# Gripping a polar helix end on a glutaredoxin-domain protein

A surface rich in charged and polar side chains is awkward to bind. Each group an antibody covers gives up its water and needs a new partner, while hydrophobic patches are small and scattered. That is the problem posed by this glutaredoxin domain-containing protein from Spizellomyces.

The target sequence: MAARYTLYHHPTCSKSINALTHLQTRLQPTSFNAVIYTTTPPTAQTLKEVFALLPKTQLPTAVRPDECSEAERAQVQNGSVDDVVDVVMVDIVKRLQRPILVDWIAGKAAVGRPMDQILELLEENKE

The starting antibody Fv: VH: EVHLVESGGGLVQPGRSLRLSCAASGFTLSSSGMHWVRQAPGKGLEWVSDINPYNGLTGYADSVKGRFTVSRDNAKNSLYLQMNSLRGEDTAIYYCAKSPDSSGHILYIPMDVWGQGTTVTVSS VL: DIQMTQSPILLSASVGDRVTITCRASQSIVKYLNWYQQRTNGSPRLLIYAASKLHSGVPSRFSGSGSGTDFTLTINSLQPDDEADYYCQQDVGLPPLTFGAGTRLEIK

Modelled complex:
């Protein structure tokens, strides 16, 4: 049985830990899958699917800017989903922003920066 | 049908220990988030501790960390609060409360059932 | 920790009045806000959860609204047995869970 939600998680990031704790408090373990992308990185194809589900305003925030060159930051800010994925895949462990929550049934995703974007995604799907 | 009954309160001296119990009926205690909430005389409500139904992790207010331990006994359908190194500021009515039974996609976990409370007085 | 600020601390009103109690969170809690009633010598009782959802058995004269940081509890057509203390509480699911300091509602 596939989980409705996937959380892309970094085990030492406080914001990512808070997101995981919220899910663990409220949802059955079978309702979500926590992917530790630093040890089990998603494929480029999976990231394309995930990033396509982000609101357009959140897509550039799915990349950590301090880990990118100036040219790469410009590519992320103005690029397509494929362009952003290409930048992340250079070094996914350092470059992927976390946490990211995906609702596979609703076809939506959110970057948890701020955390309330994840909380709002969960609320929208309950209503 | 759902009831929570606290017991074990009393008068104790500072530095001593006390163990509170909360007997649950009408539901399976291990299926719900369980909480201890206290209320000092003339004061508001203060969350003290909880235990997560899914992973068994416990949480504590900073004022009680290291001194209080929450636990449960599924065979007795009971929740416990072991209170060590008691201080005057621990004087309060202690309530046991539960959140709804979480099944699948339940995001809302209010404290929907409360016990009547048990009084702890810490005084020389 | 998320601070919950309730106002007013004390409210005096007459039967039939419409009263409003406010609760403000120090950071966004989206809709993870509950309201409780506690009558003199009674245990707390859940009124509203998820900011606006009425708990089973609670009279429809109680309503809640708000999201993010600012929330209200409204009692329409105040009744004598509404005399109580009222508490808001955030349950984002990260300890500590925090309550507001309470609002005492007195009936004239």

All structures and binding outcomes here are computed predictions, not measurements. HC and LC mark the antibody's heavy and light chains, each numbered sequentially, and residues without a chain label belong to the target.

The site has two sides: a helix and loop running from His22 through Arg26 to Ser31, and a helix spanning Asp116 to Lys126. Each variant is built on the current lead, the best design so far, and compared with it.

## The tip of CDR-H3

HC H105D + I106L replaces a histidine lying against Lys126 and an isoleucine that only grazes Arg26. The modelled interface improves, and both replacements are carried forward. HC Asp105 rests on Leu27 and hydrogen-bonds to Ser31 and the Gln28 backbone, while HC Leu106 bonds backbone to backbone with Arg26. These polar links plausibly fasten the loop, though the credit belongs to the pair.

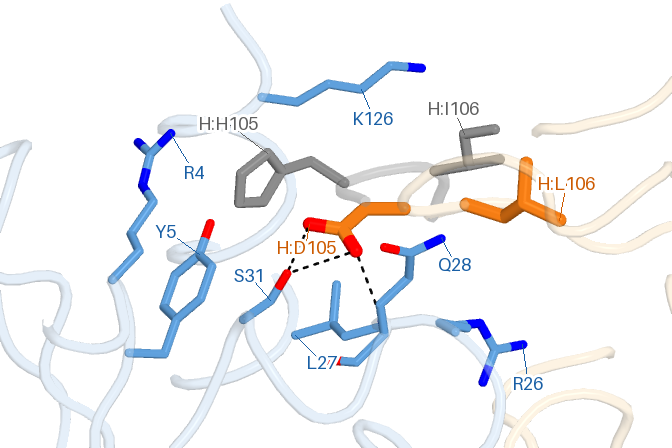
HC H105D + I106L near Arg26, Leu27, Gln28 and Ser31, with old side chains in gray, new ones in orange and target residues in blue. These views use one predicted model apiece and draw its polar contacts as dashes; a bond that most other predictions lack is treated as absent in the text.

HC G104Y + D105L exchanges that aspartate and a glycine that brushes Arg26 and Gln28. This variant scores below the current lead. Both new side chains make only glancing contact, and HC Leu106 loses its backbone bond. Leucine cannot reproduce aspartate's side-chain hydrogen bonds, which may be part of the cost.

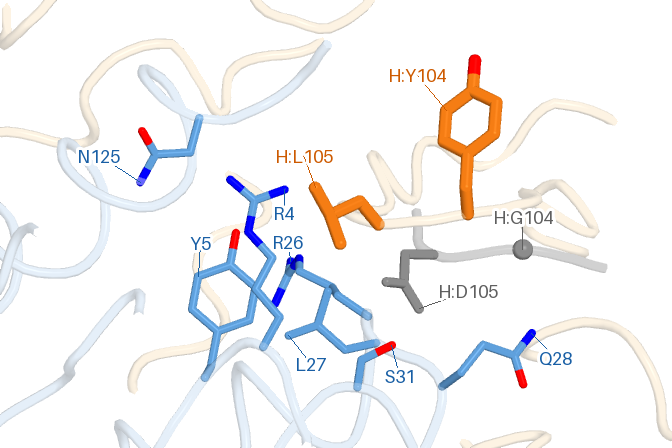
HC G104Y + D105L beside Leu27, Gln28 and Ser31.

HC L106F puts a ring on the residue whose backbone pairs with Arg26. The modelled interface deteriorates. The backbone bond survives, so the contacts leave this result unexplained.

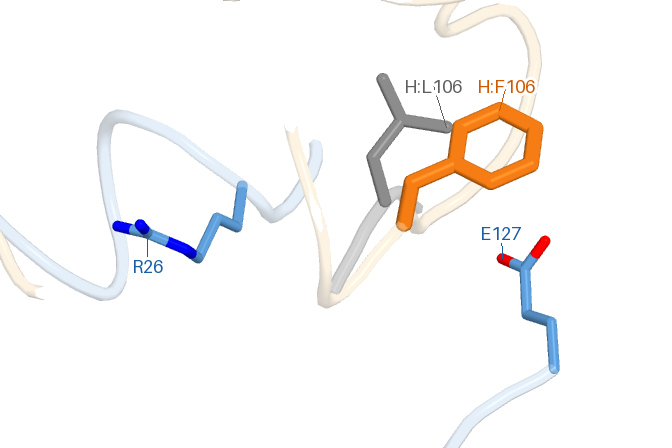
HC L106F with Arg26 and Glu127.

HC D105T alters only the aspartate that engages Leu27, Gln28 and Ser31, and it scores below the lead. Threonine scarcely reaches Leu27 and makes neither hydrogen bond, and HC Ser103 loses its own bond to Gln28. A small polar residue is apparently not enough: the carboxylate's reach and geometry seem to matter.

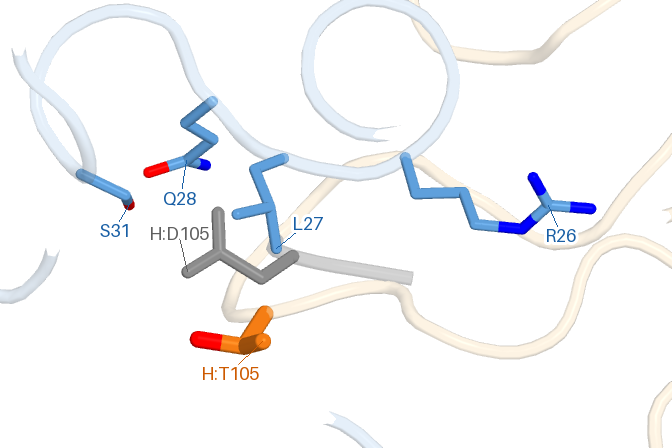
HC D105T near Leu27, Gln28 and Ser31.

HC D105P + L107S replaces the same aspartate and a leucine that lies against Leu122, Glu123 and Lys126 while bonding to Arg26 through its backbone. The score falls far below the lead's. No reliable pose emerges, so any reason is conjecture, but proline restricts the backbone and serine offers little hydrophobic surface.

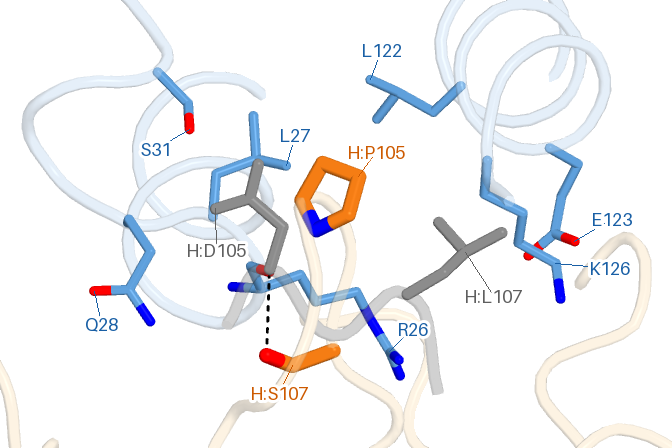
HC D105P + L107S with Arg26, Gln28, Ser31, Leu122 and Lys126.

HC L57F + D105T + L106M combines a CDR-H2 leucine that skims Gln24 with the two residues bonded to Gln28, Ser31 and Arg26. Here the modelled interface deteriorates. The phenylalanine finds no lasting contact, the other two barely meet the target, and the salt bridge from LC Asp91 to Arg26 disappears. The threonine, already costly alone, probably contributes.

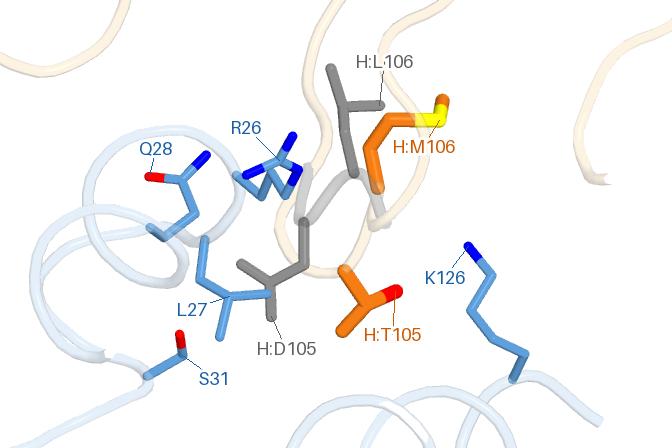
HC D105T + L106M near Arg26, Leu27, Gln28 and Ser31.

HC S102E + L106A, together with LC S28G, changes residues that contact Gln28, Arg26 and Asp116, respectively. The variant scores below the lead. Alanine keeps the backbone bond to Arg26, but the glutamate and glycine hardly touch their partners, and HC Leu107 leaves Glu123. Several small losses may be adding up.

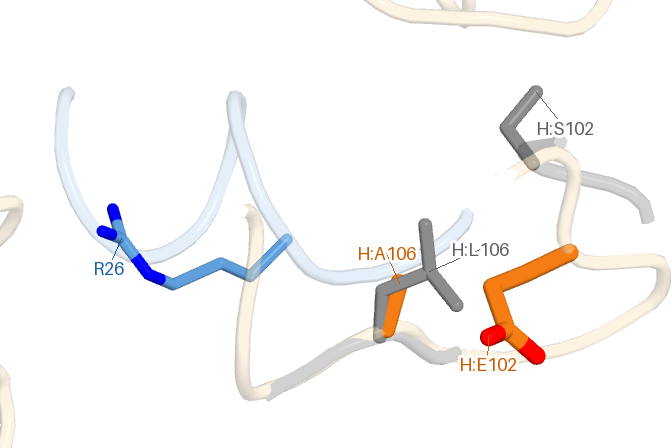
HC S102E + L106A with Arg26.

## CDR-H2 and the surrounding loops

HC Y54R + L107I comes with LC L97I. The tyrosine covers Thr25 through Pro29 and bonds to the Arg26 backbone, HC Leu107 leans on the Leu122 helix, and LC Leu97 has no steady contact. The modelled interface improves, and all three enter the lead. HC Arg54 rests on Gln24 and bonds to the Leu27 backbone, while HC Ile107 packs against Arg26 and Leu27 and pairs backbones with Arg26. LC Ile97 stays clear of the target. A closer hold on Arg26 may help, but this variant cannot separate the effects.

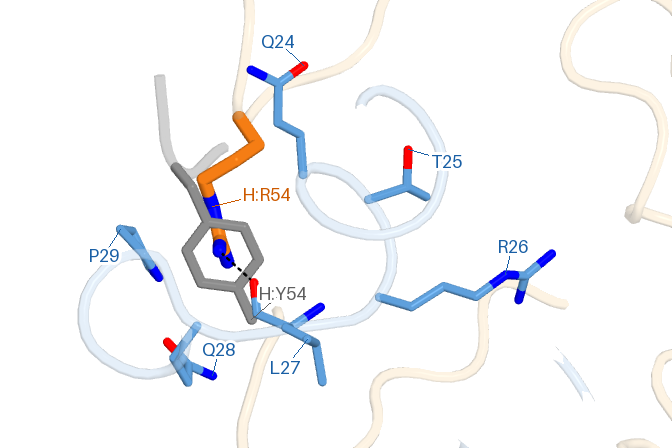
HC Y54R beside the stretch from Gln24 to Pro29.

HC N52L + L106G replaces an asparagine hydrogen-bonded to Thr25 and a leucine that, in this lead, touches Arg26, Leu122, Glu123 and Lys126. It scores far below the lead. HC Leu52 meets Thr25 without a hydrogen bond, and the glycine only skims Arg26. Lost packing and a floppier loop are likely costs, alongside the missing bond.

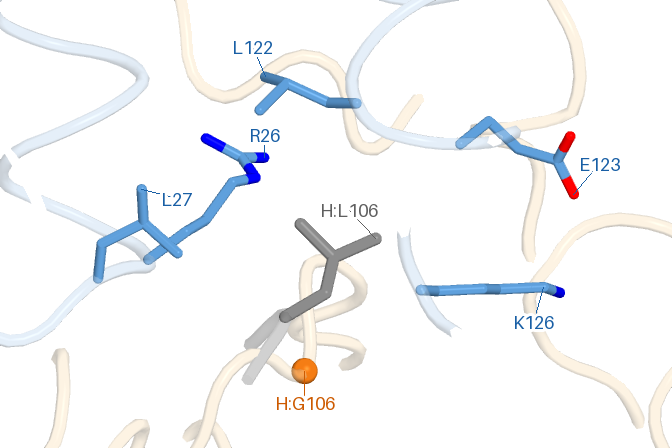
HC L106G with Arg26, Leu122, Glu123 and Lys126.

HC R54V is joined by LC V30Y + Y32F. The arginine contacts Gln24 and Leu27, LC Val30 lies along the helix from Asp116 to Glu123, and LC Tyr32 touches Arg26 and Leu119 and hydrogen-bonds to Glu123. The modelled interface deteriorates sharply. With no dependable pose to inspect, crowding at LC 30, the missing hydroxyl at LC 32 and shorter reach at HC 54 all remain possible causes.

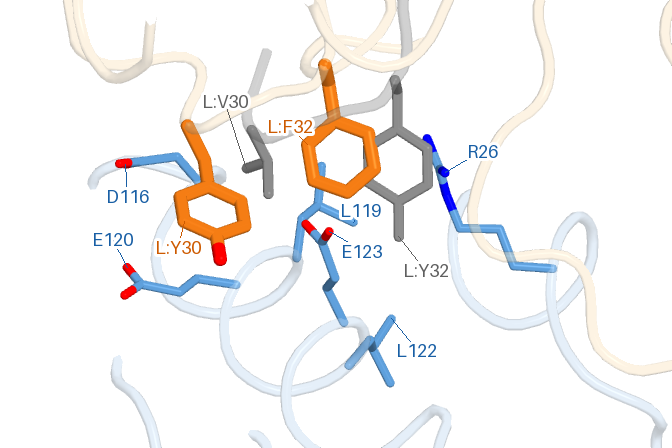
LC V30Y + Y32F with Arg26, Asp116, Leu119, Glu120 and Glu123.

HC G33Y adds a large side chain at a CDR-H1 position with no regular target contact. The result scores below the lead. The tyrosine reaches Thr25, but HC Asn52 and LC Leu94 both lose that residue. The ring appears to displace existing partners.

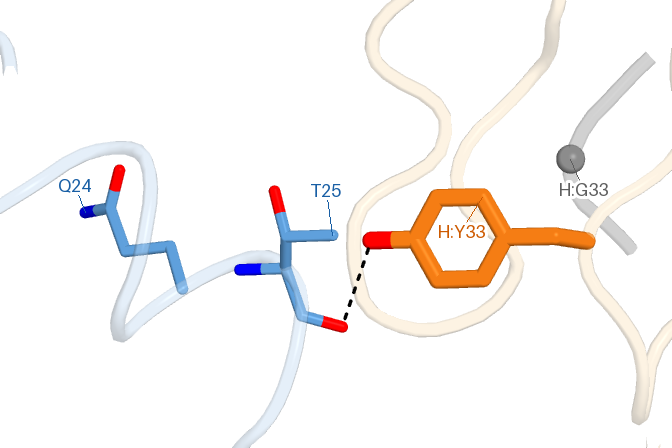
HC G33Y near Gln24 and Thr25.

HC R54W swaps the arginine that touches Gln24 and bonds to the Leu27 backbone. This scores above the lead and takes its place. Tryptophan lies across Leu27, Gln28 and Pro29, HC Asn52 switches from Thr25 to the Gln24 backbone, and HC Ile107 gains Leu122. A broad, flat ring seems to suit the nonpolar surfaces of leucine and proline better than a flexible, charged chain.

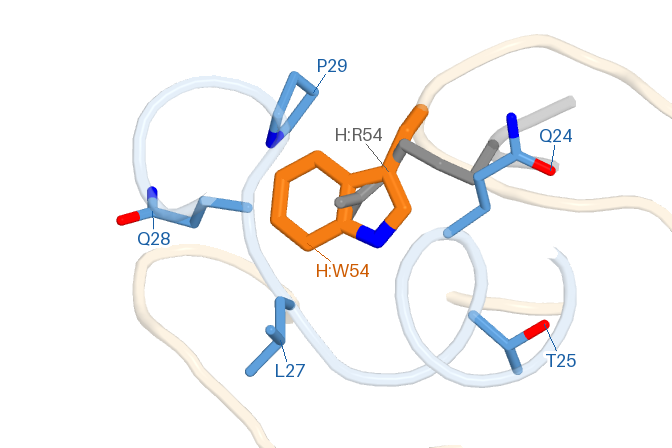
HC R54W with Gln24, Leu27, Gln28 and Pro29.

HC S32H + W54Y + I107L changes a serine with no steady contact, that tryptophan, and the isoleucine that bonds to Arg26 and touches Leu122 and Lys126. The modelled interface deteriorates greatly. The histidine finds no partner, and the tyrosine spans Thr25 to Pro29. HC Leu107 lacks the backbone pairing with Arg26, and HC Tyr108 comes away from Glu123 and Lys126. A shift in CDR-H3 may therefore outweigh the tyrosine's wide coverage.

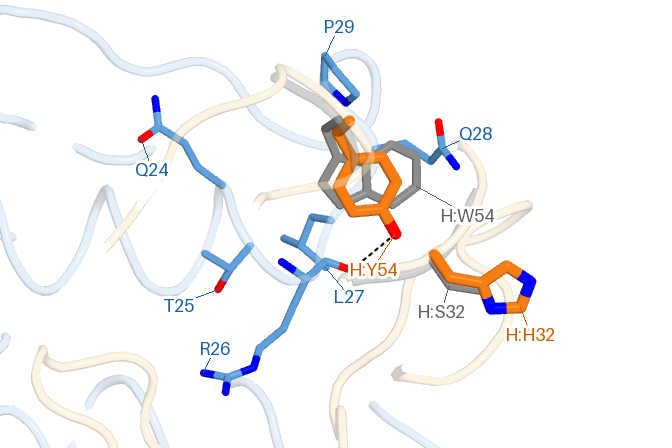
HC S32H + W54Y beside the stretch from Gln24 to Pro29.

## CDR-H3 and its flanks

HC G104L + D105R is combined with LC L94Y. The glycine grazes Gln28, the aspartate holds Leu27, Gln28 and Ser31, and LC Leu94 touches His22 and Thr25. This variant scores far below the lead. LC Tyr94 gains a hydrogen bond to Thr25, but HC Leu104 makes no stable contact, HC Arg105 merely brushes its neighbours, and HC Trp54 slips off Leu27 and Gln28. Losing the aspartate's bonds is again a likely factor.

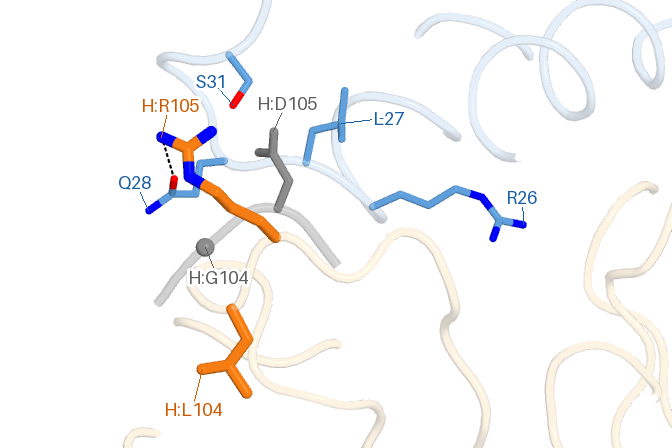
HC G104L + D105R near Leu27, Gln28 and Ser31.

HC P110E replaces a proline that has no consistent contact with the target. The score is essentially unchanged, and the proline stays in the lead. The glutamate only just reaches Lys126. Elsewhere, HC Asp105 gains a salt bridge to Arg4, but it and HC Trp54 both lose Leu27, so gains and losses may cancel.

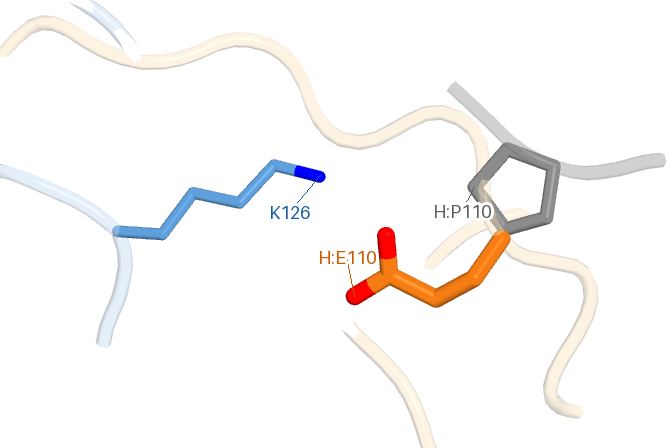
HC P110E with Lys126.

HC I107L exchanges the isoleucine that contacts Arg26, Leu122 and Lys126 for its isomer. The modelled interface deteriorates steeply. Leucine keeps the packing and adds Glu123, but the backbone-to-backbone bond with Arg26 goes, as does LC Tyr32's bond to the Leu119 backbone. Isoleucine branches next to the main chain and favors extended conformations, which may hold the loop in shape for that pairing.

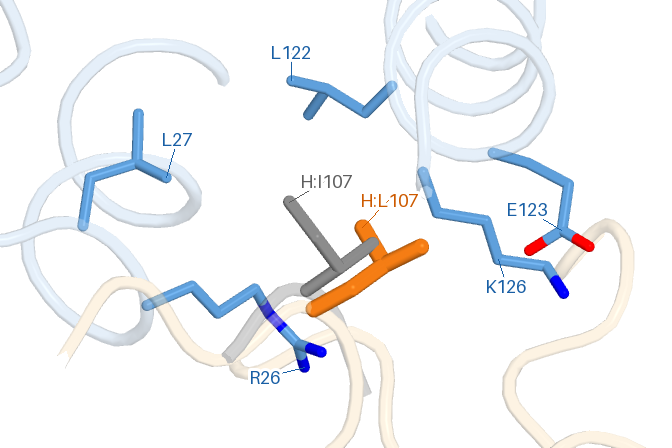
HC I107L with Arg26, Leu122, Glu123 and Lys126.

## The whole interface

The best design is the lead produced by HC R54W. Relative to the start, it carries HC Y54W + H105D + I106L + L107I and LC L97I. It scores far above the starting antibody, and its interface is predicted with confidence.

Its sequence: VH: EVHLVESGGGLVQPGRSLRLSCAASGFTLSSSGMHWVRQAPGKGLEWVSDINPWNGLTGYADSVKGRFTVSRDNAKNSLYLQMNSLRGEDTAIYYCAKSPDSSGDLIYIPMDVWGQGTTVTVSS VL: DIQMTQSPILLSASVGDRVTITCRASQSIVKYLNWYQQRTNGSPRLLIYAASKLHSGVPSRFSGSGSGTDFTLTINSLQPDDEADYYCQQDVGLPPITFGAGTRLEIK

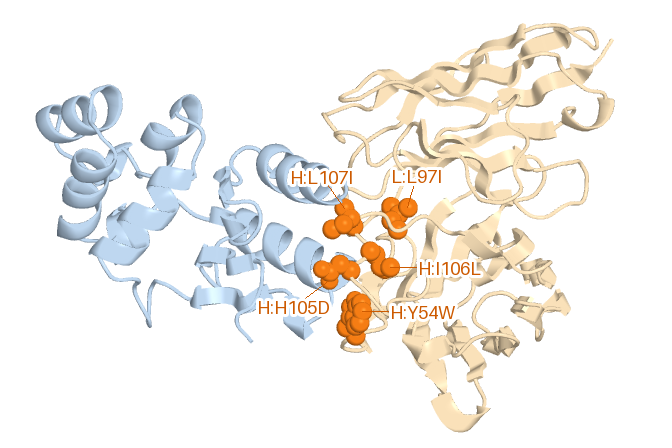
The final complex, with the target in pale blue, the antibody in pale orange and side chains that differ from the start as orange spheres.

The predictions favor a binder organized around Arg26. HC Leu106 and Ile107 pair with its backbone, HC Ile109 and LC Tyr32 pack against it, and LC Asp91 supplies the opposite charge. Isoleucine is strongly preferred to leucine at HC 107, and leucine to phenylalanine at HC 106.

Along the adjoining loop, the models favor aspartate at HC 105 to bond with Gln28 and Ser31, and tryptophan at HC 54 to cover Leu27 through Pro29. HC Asn52 adds a bond to the Gln24 backbone. On the other helix, HC Tyr108 and LC Val30, Lys31 and Tyr32 provide packing and hydrogen bonds, though none was varied alone.

The predictions argue against giving up the aspartate, adding a bulky ring at HC 33, or assuming that isomers are interchangeable. Shrinking HC 106 or 107 and enlarging HC Gly104 also look unpromising, although those replacements appear only in combinations. At this site, an extra contact seems to be worth little if it disturbs the hydrogen bonds around Arg26 and Gln28.